Mutating a nanobody against a DUF6504 domain-containing protein

The target was a DUF6504 domain-containing protein from Eubacteriales: MSKLIDKPIKVQVSGTLNASIPNPVAFRYRDSTFAIRVVEEWKDTGEWWNDEAEKIFYRVAAASPPDDDGRAGARLFEIYQDTRTKRWYLYKAYD

The starting nanobody, numbered sequentially along its chain: QVQLQESGGGSVQAGGSLTLSCAASGYTSSIELMGWFRQAPGKENEGVAAIVIKNGATTYADSVKGRFTISRDNAKDTVYLRMNSLKPEDTAIYYCASILDEPGYLSLKRYWGQGTQVTVSS

Backbone model:
């Protein structure tokens, strides 16, 4: 099950890379900060007839704290960067 | 400001172990994550491991899962990277990083340590 969110977030990328495509390593949403690993990335050209900017989407795995038995899980999110403004958004969260 | 001091790097033969440590000082109460990055000659930086300070959640690069463990000392603002079963491919400069949410910024802020060399010989 997924929930559409589409809200602005603060992101940190790999800061020592000279990469043309950002590699996000953390984001913050509301009271929580997530350490993440990129699982998949893709581009969305947007609605060109409305002058929408290209977006870079990332499916990311965020670590969850271990449960009482010491088992750790991961939570999936989709985040994106608007390539014109360089701002980041949390698009979807998966349960 | 946050300052990071790394230690524990060195040379070891393949199959060996090392533990890196990183002590944070300054405004450490604002730290949200701490973690490790590495850069090998001729390669891009790679995130190695990170720990969320509030809840202890950890993440690892696929290349180090099962061999490396990140942990922290709750009392000392210090994180450790225990590296077991080391391979020549793990040879790199390892950097500690802290990530903070500072008011007035559109992105999360990051502070780096100076790096510590790890060399694994075959």
């Amino acid at each position: 099950m997924s929930k559409l969110i589409d809200k602005p977030i603060k992101v940190q990328v790999s800061g020592t890379l000279n990469a043309s495509i950002p590699n996000p390593v953390a984001f913050r949403y509301r009271d929580s900060t997530f350490a993440i690993r990129v699982v998949e990335e893709w581009k969305d050209t947007g609605e060109w007839w409305n002058d929408e900017a290209e977006k870079i989407f990332y499916r990311v795995a965020a670590a969850s704290p271990p449960d009482d038995d010491g088992r750790a899980g991961a939570r999936l999110f989709e985040i994106y960067q608007d390539t014109r403004t360089k701002r980041w958004y949390l698009y979807k969260a998966y349960d | 400001q946050v300052q990071l001091q790394e230690s524990g790097g060195g040379s070891v033969q393949a199959g060996g172990s090392l533990t890196l440590s990183c002590a944070a000082s300054g405004y450490t109460s604002s730290i949200e994550l701490m973690g490790w990055f590495r850069q090998a000659p001729g390669k891009e930086n790679e995130g190695v491991a990170a720990i969320v300070i509030k809840n202890g959640a950890t993440t690892y690069a696929d290349s180090v899962k099962g061999r490396f463990t990140i942990s922290r000392d709750n009392a000392k603002d210090t994180v450790y990277l225990r590296m077991n079963s080391l391979k020549p491919e793990d040879t790199a400069i390892y950097y500690c990083a802290s990530i903070l949410d500072e008011p007035g910024y559109l992105s999360l802020k990051r502070y780096w340590g100076q790096g510590t060399q790890v060399t694994v010989s075959s």

All structures and effects on binding described here were computed rather than measured.

Variant 1. Changing proline 103 to threonine and leucine 108 to arginine, both in CDR3, was predicted to weaken binding sharply. Leu108 had rested against the target's Lys10 to Gln12 and Ala26 to Arg28, while Pro103 only grazed Lys10. The variant could not be placed reliably, perhaps because arginine brought positive charge between a lysine and an arginine.

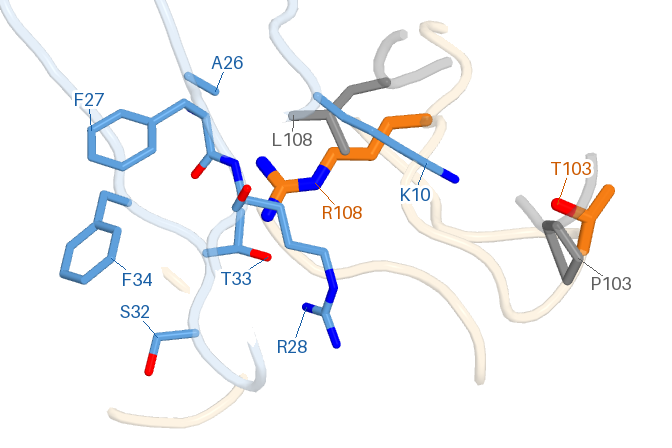
Arg108 and Thr103, overlaid on the earlier pose near target Lys10, Phe27 and Arg28, with old side chains gray, new ones orange and target residues blue. Each close-up shows one of several predicted models, with close polar atoms joined by dashes; the text goes by what most predictions agree on, which may be fewer bonds.

Variant 2. Lysine 54 to arginine and threonine 58 to leucine in CDR2, with arginine 110 to tyrosine in CDR3, were computed to be very detrimental. Position 54 stayed positive, though it had sat near target Arg28, and Arg110's hydrogen bonds to target Gln12 and Val13 were put at risk. No trustworthy complex emerged to separate the effects.

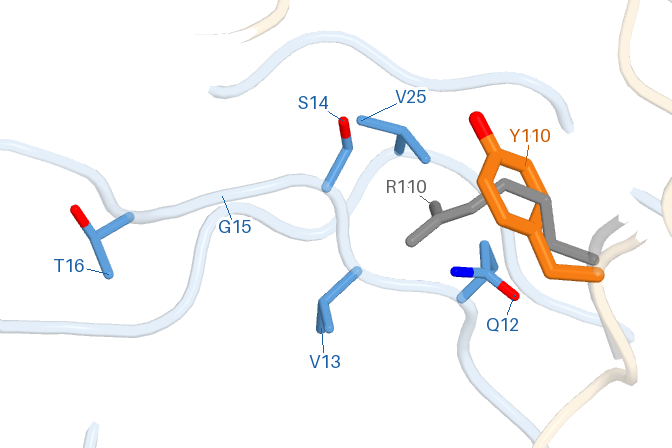
Arginine 110 to tyrosine, beside target Gln12, Val13 and Ser14.

Variant 3. With alanine 57 to leucine, glutamate 102 to threonine and arginine 110 to lysine, the binder was a far weaker predicted hit than the current lead, still the starting design. Its position was uncertain. Ala57 had fitted against the target's Ala63 to Pro65 loop, which leucine may have crowded. Glu102 had bonded to target Lys10 through its backbone, and lysine offered fewer hydrogen-bond donors than Arg110.

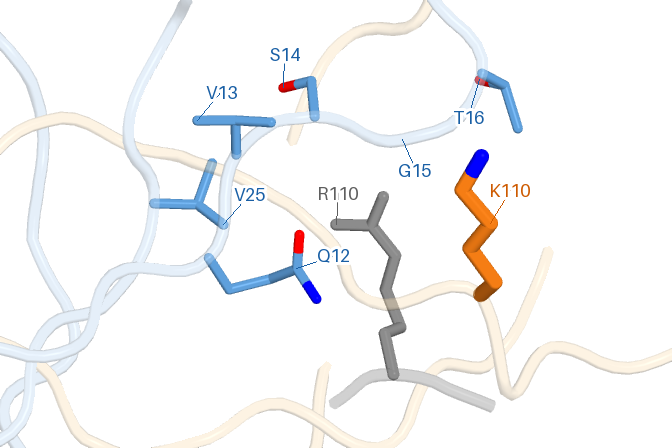
Arginine 110 to lysine, overlaid on the earlier pose by target Gln12 and Val13.

Variant 4. With asparagine 55 to valine, threonine 59 to alanine and leucine 108 to serine, the binder likely ranked far below the current lead, and its docking was unresolved. The original residues had touched target Pro65, Ala35 and the patch around Phe27, respectively. Shrinking the latter two side chains plausibly removed useful packing.

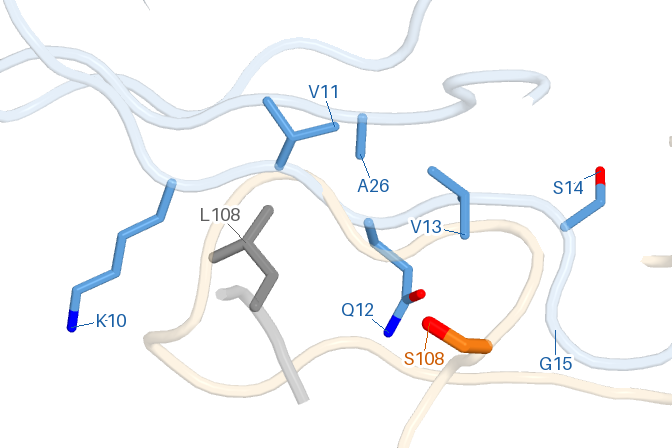
Leucine 108 to serine, overlaid on the earlier pose near target Val11, Gln12 and Ala26.

Variant 5. The isoleucine 99 to tyrosine and leucine 106 to tyrosine variant was expected to bind much less tightly. Ile99 had leaned on target Gln12, and Leu106 had skimmed Ile9, Lys10 and Arg87. Two aromatic rings may have overfilled CDR3, but there was no dependable complex to check.

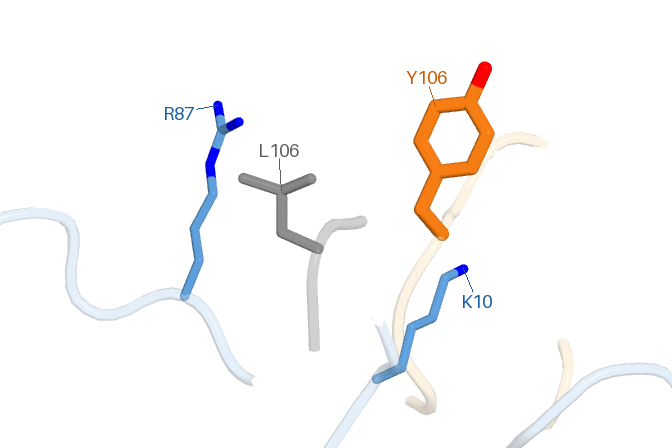
Leucine 106 to tyrosine, overlaid on the earlier pose near target Lys10 and Arg87.

Variant 6. Threonine 59 to isoleucine with serine 107 to threonine gave better predicted binding, and this became the current lead. Thr59 had packed only against target Ala35, whereas the larger, nonpolar isoleucine also reached Ile36 and Arg37. Position 107 remained marginal, so the wider packing was the likelier cause, though it was not isolated. Binder Asp62 lost its salt bridge to Arg37.

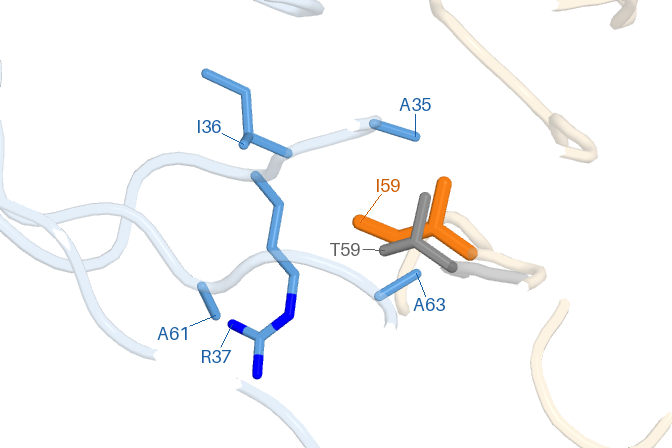
Threonine 59 to isoleucine, against target Ala35, Ile36 and Arg37.

Variant 7. According to the model, aspartate 101 to glycine with tyrosine 105 to asparagine greatly diminished binding, leaving no settled arrangement. Asp101 had formed salt bridges with target Lys10 and Arg28, which glycine cannot do. Tyr105 had bonded to Lys10 through its backbone, so the missing charge was the more obvious suspect.

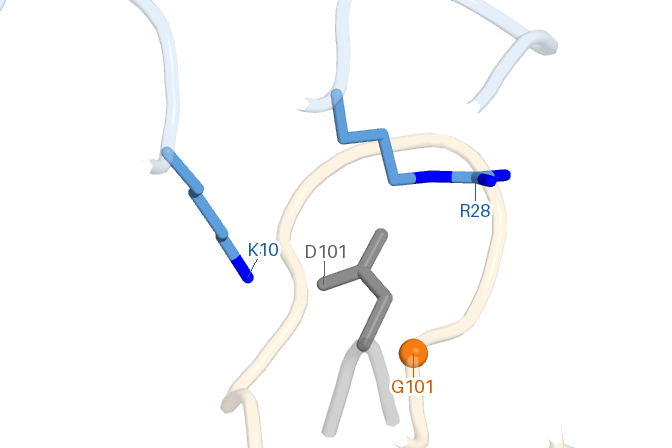
Aspartate 101 to glycine, overlaid on the earlier pose by target Lys10 and Arg28.

Variant 8. Alanine 57 to asparagine, tyrosine 105 to serine and arginine 110 to alanine were computed to be highly beneficial, and all were carried forward. Asn57 kept alanine's packing and added a hydrogen bond to the backbone of target Ala63, while binder Thr58 gained a backbone bond with Ser64 and Ile59 reached Ala63. Ser105 retained the backbone bond to target Lys10. Ala110 exchanged arginine's bond to target Val13 for one from its own backbone to Gln12, although Leu108 lost its backbone bonds. The CDR2 gains suggested a closer fit, but no single mutation could be credited.

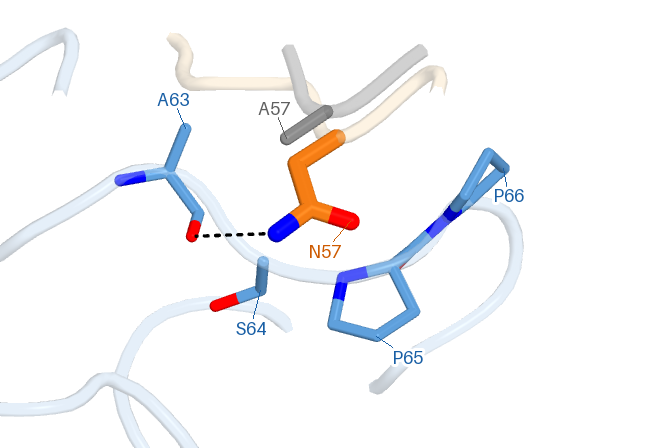
Alanine 57 to asparagine, beside target Ala63, Ser64 and Pro65.

Variant 9. The binder with leucine 106 to isoleucine and leucine 108 to tyrosine was a much weaker predicted hit, with no clear binding orientation. Leu106 had been peripheral, but Leu108 had nestled against two target strands, where a tyrosine ring may not have fitted.

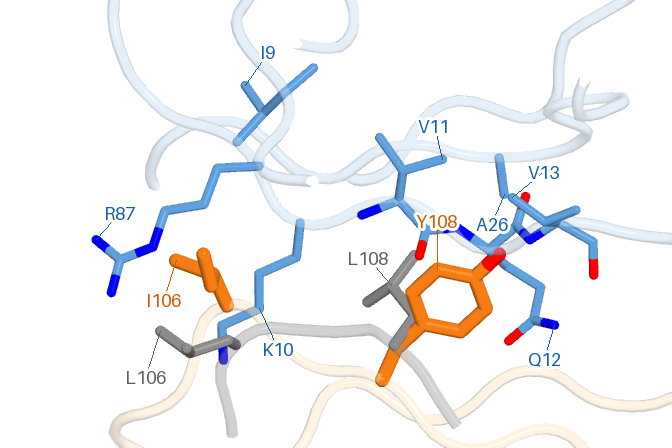
Tyr108 and Ile106, overlaid on the earlier pose near target Lys10, Gln12 and Ala26.

Variant 10. With threonine 107 to arginine and alanine 110 to leucine, the binder likely fell far below the current lead. Leu110 still touched target Gln12 but lost the backbone hydrogen bond, and Arg107 added positive charge near target Lys10 without new contacts. Binder Thr58's bond to Ser64 and Ile59's packing on Ala63 also disappeared, suggesting that the nanobody had shifted.

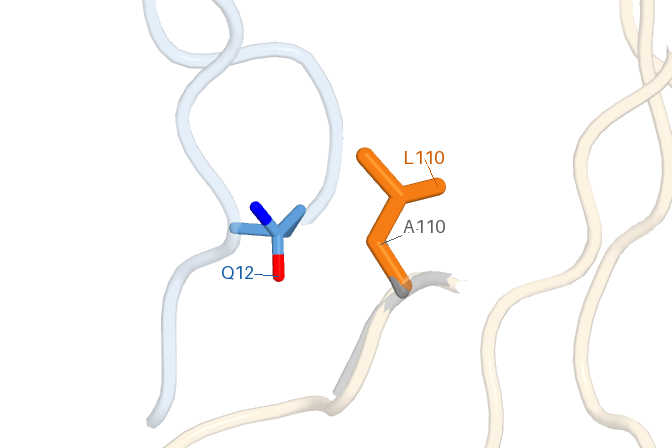
Alanine 110 to leucine, next to target Gln12.

Variant 11. The asparagine 57 to alanine, isoleucine 99 to phenylalanine and leucine 106 to glutamate variant was expected to bind far less tightly. Glu106 gained a salt bridge with target Arg87, binder Tyr60 bonded to Arg37, and Phe99 still touched Gln12. These were apparently outweighed by losses: the hydrogen bonds from binder positions 57 and 58 to the target loop, and Leu108's packing on Lys10 and Val11.

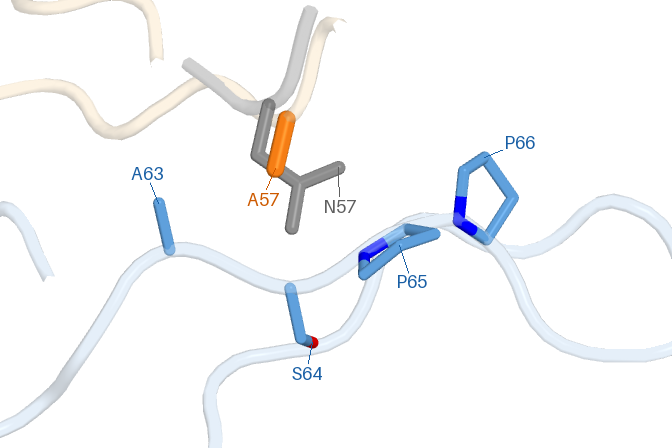
Asparagine 57 to alanine, beside target Ala63, Ser64 and Pro65.

Variant 12. Glycine 56 to glutamate with isoleucine 99 to phenylalanine gave far worse predicted binding and an unreliable complex. Gly56 had only brushed target Pro66, though its flexibility may have mattered to CDR2. Every aromatic tried at position 99 had now accompanied a steep decline, hinting at limited room beside target Gln12.

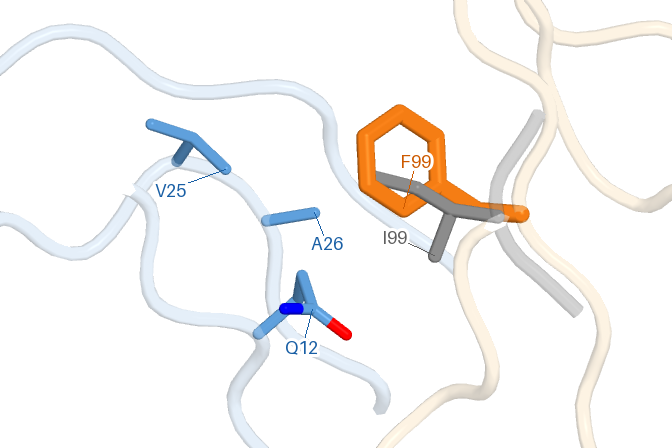
Isoleucine 99 to phenylalanine, near target Gln12, Val25 and Ala26.

Variant 13. By the model's account, asparagine 57 to isoleucine with aspartate 101 to tyrosine severely reduced binding, and the nanobody's placement became doubtful. Isoleucine could not supply the side-chain hydrogen bond to target Ala63, nor tyrosine the salt bridges to Lys10 and Arg28.

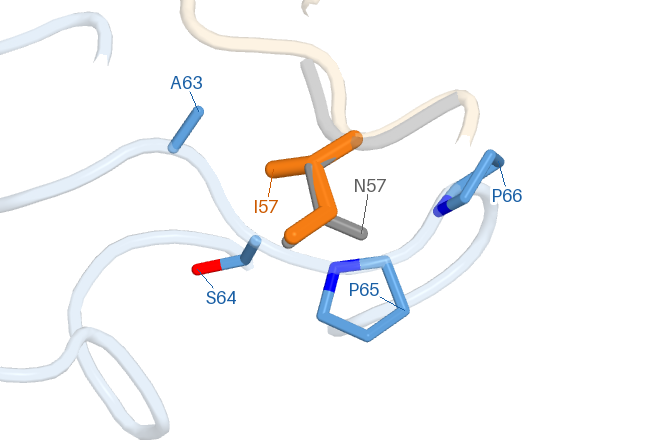
Asparagine 57 to isoleucine, overlaid on the earlier pose at target Ala63 to Pro66.

Variant 14. Glutamate 32 to arginine in CDR1, with threonine 58 to serine and leucine 106 to tyrosine, was computed to be strongly detrimental. Glu32 had formed a salt bridge with target Arg28 and a hydrogen bond with Thr33. Reversing its charge probably introduced repulsion, but without a credible complex the other mutations could not be cleared.

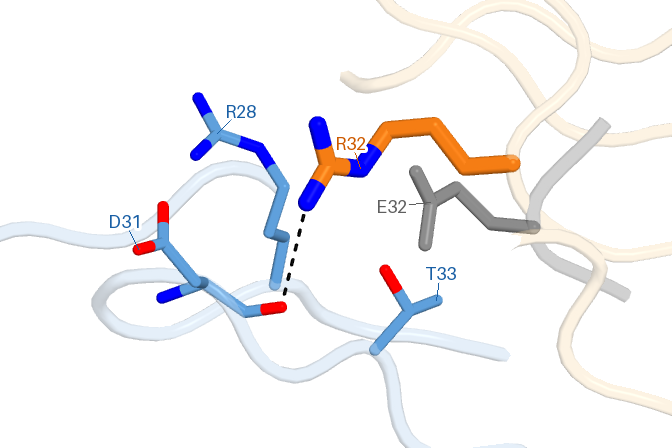
Glutamate 32 to arginine, near target Arg28, Asp31 and Thr33.

Variant 15. The binder with leucine 33 to isoleucine and threonine 58 to valine was a stronger predicted hit and became the current lead. Ile33 kept leucine's contact with target Ala35 and added Thr33. Val58 preserved the backbone bond with target Ser64 and packed against Pro66, a nonpolar ring suited to a methyl in place of threonine's hydroxyl. Either or both could have helped.

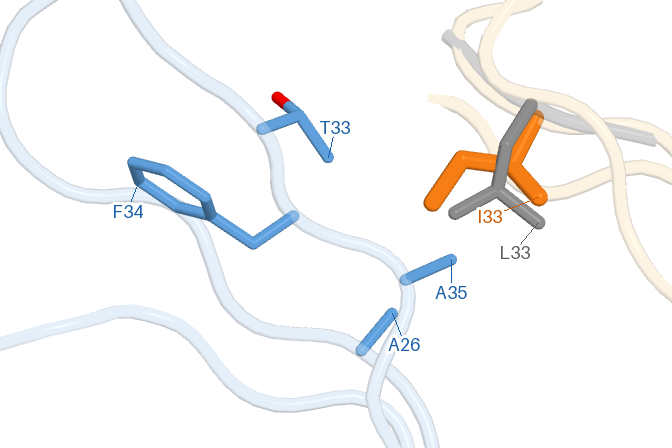
Leucine 33 to isoleucine, against target Thr33 and Ala35.

Variant 16. With isoleucine 33 to leucine and threonine 107 to phenylalanine, the binder likely ranked below the current lead. The reversion gave up the contact with target Thr33, while Phe107 only skimmed Lys10, Val11 and Lys86. This was consistent with isoleucine fitting better, although phenylalanine may have carried its own cost.

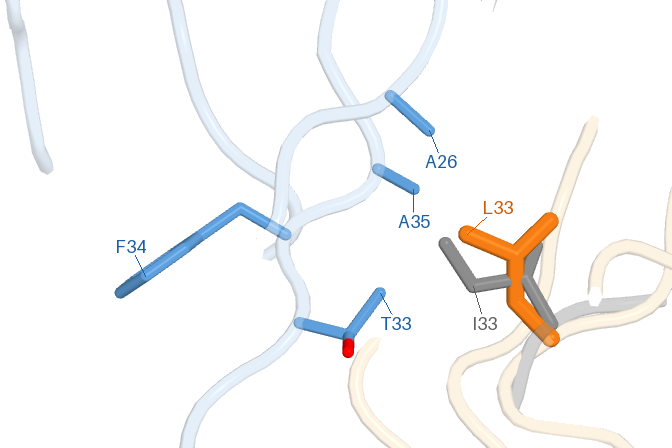
Isoleucine 33 to leucine, beside target Thr33 and Ala35.

Variant 17. The asparagine 57 to serine and leucine 108 to threonine variant was expected to bind much more weakly and could not be positioned with confidence. Serine may have been too short to reach the backbone of target Ala63, and threonine too small and polar to fill Leu108's place.

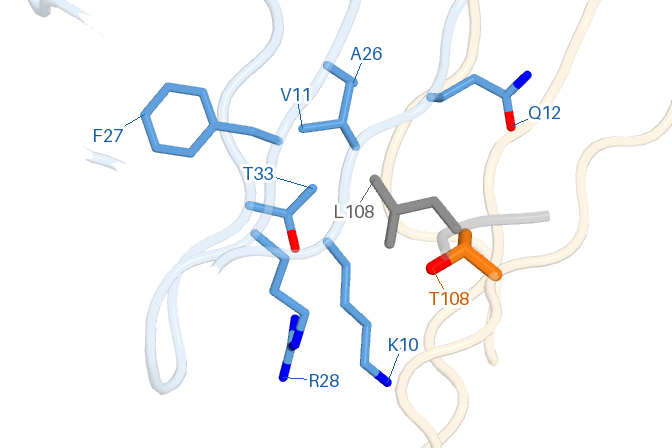
Leucine 108 to threonine, overlaid on the earlier pose near target Val11, Ala26 and Phe27.

Variant 18. Isoleucine 33 to glycine with isoleucine 59 to serine gave far poorer predicted binding and no well-defined complex. Both isoleucines had covered target Ala35 and its neighbors, so trimming them presumably left that strand bare.

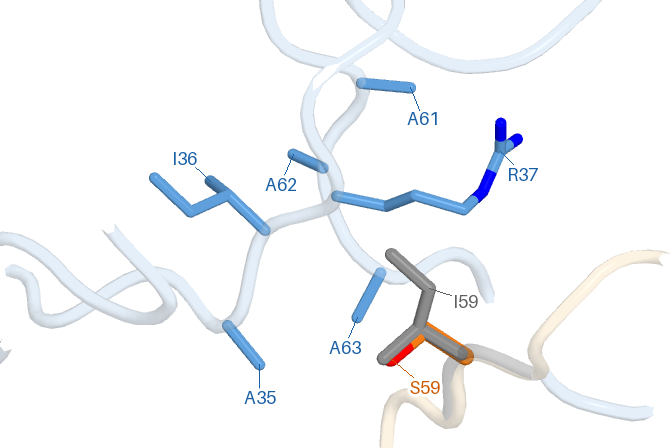
Isoleucine 59 to serine, overlaid on the earlier pose by target Ala35, Ile36 and Arg37.

Variant 19. In the model, glycine 56 to valine with isoleucine 59 to glutamine greatly diminished binding. Val56, like glycine, scarcely met target Pro66. Gln59 still touched target Arg37 and Ala63 and gained a hydrogen bond to Ala61's backbone, but left Ala35 and Ile36. The polar bond apparently did not repay the lost packing, though valine may also have strained the loop.

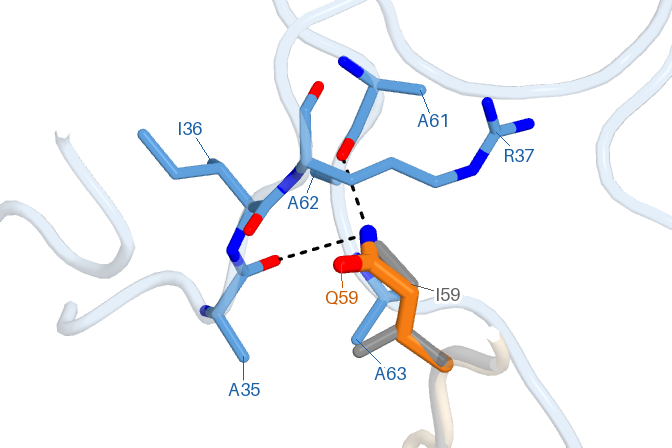
Isoleucine 59 to glutamine, near target Ala35, Arg37 and Ala61.

The best design was variant 15, which carried Ile33, Asn57, Val58, Ile59, Ser105, Thr107 and Ala110. It had a confidently modelled interface and far better predicted binding than the start.

Its sequence was: QVQLQESGGGSVQAGGSLTLSCAASGYTSSIEIMGWFRQAPGKENEGVAAIVIKNGNVIYADSVKGRFTISRDNAKDTVYLRMNSLKPEDTAIYYCASILDEPGSLTLKAYWGQGTQVTVSS

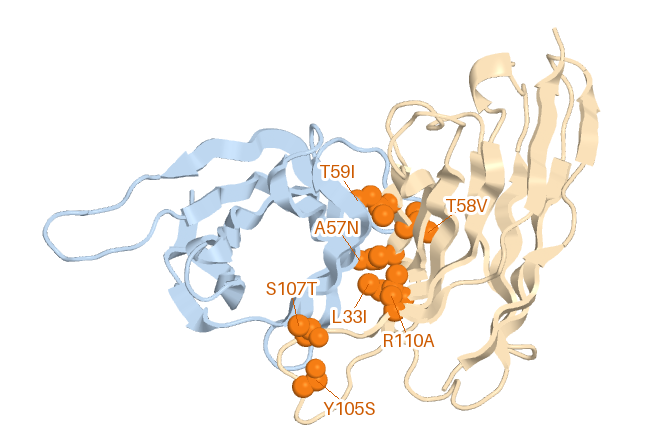
The final complex, with the target pale blue, the binder pale orange and the side chains that differ from the start as orange spheres.

Although mutations were never tested singly, the predictions favored a consistent pattern. Acidic side chains at binder positions 32 and 101 answered the target's Arg28 and Lys10. Leucine at 108 filled the neighboring patch, and every replacement accompanied a large decline. Isoleucines at 33 and 59 covered the strand around target Ala35, while asparagine at 57 and valine at 58 gave the Ala63 to Pro66 loop hydrogen bonds and nonpolar packing. Beside target Gln12, the predictions favored isoleucine at 99 and a small alanine at 110. They argued against removing either acid, adding positive charge near Lys10 or Arg28, putting aromatics at 99 or 108, and exchanging the nonpolar anchors for small or polar residues.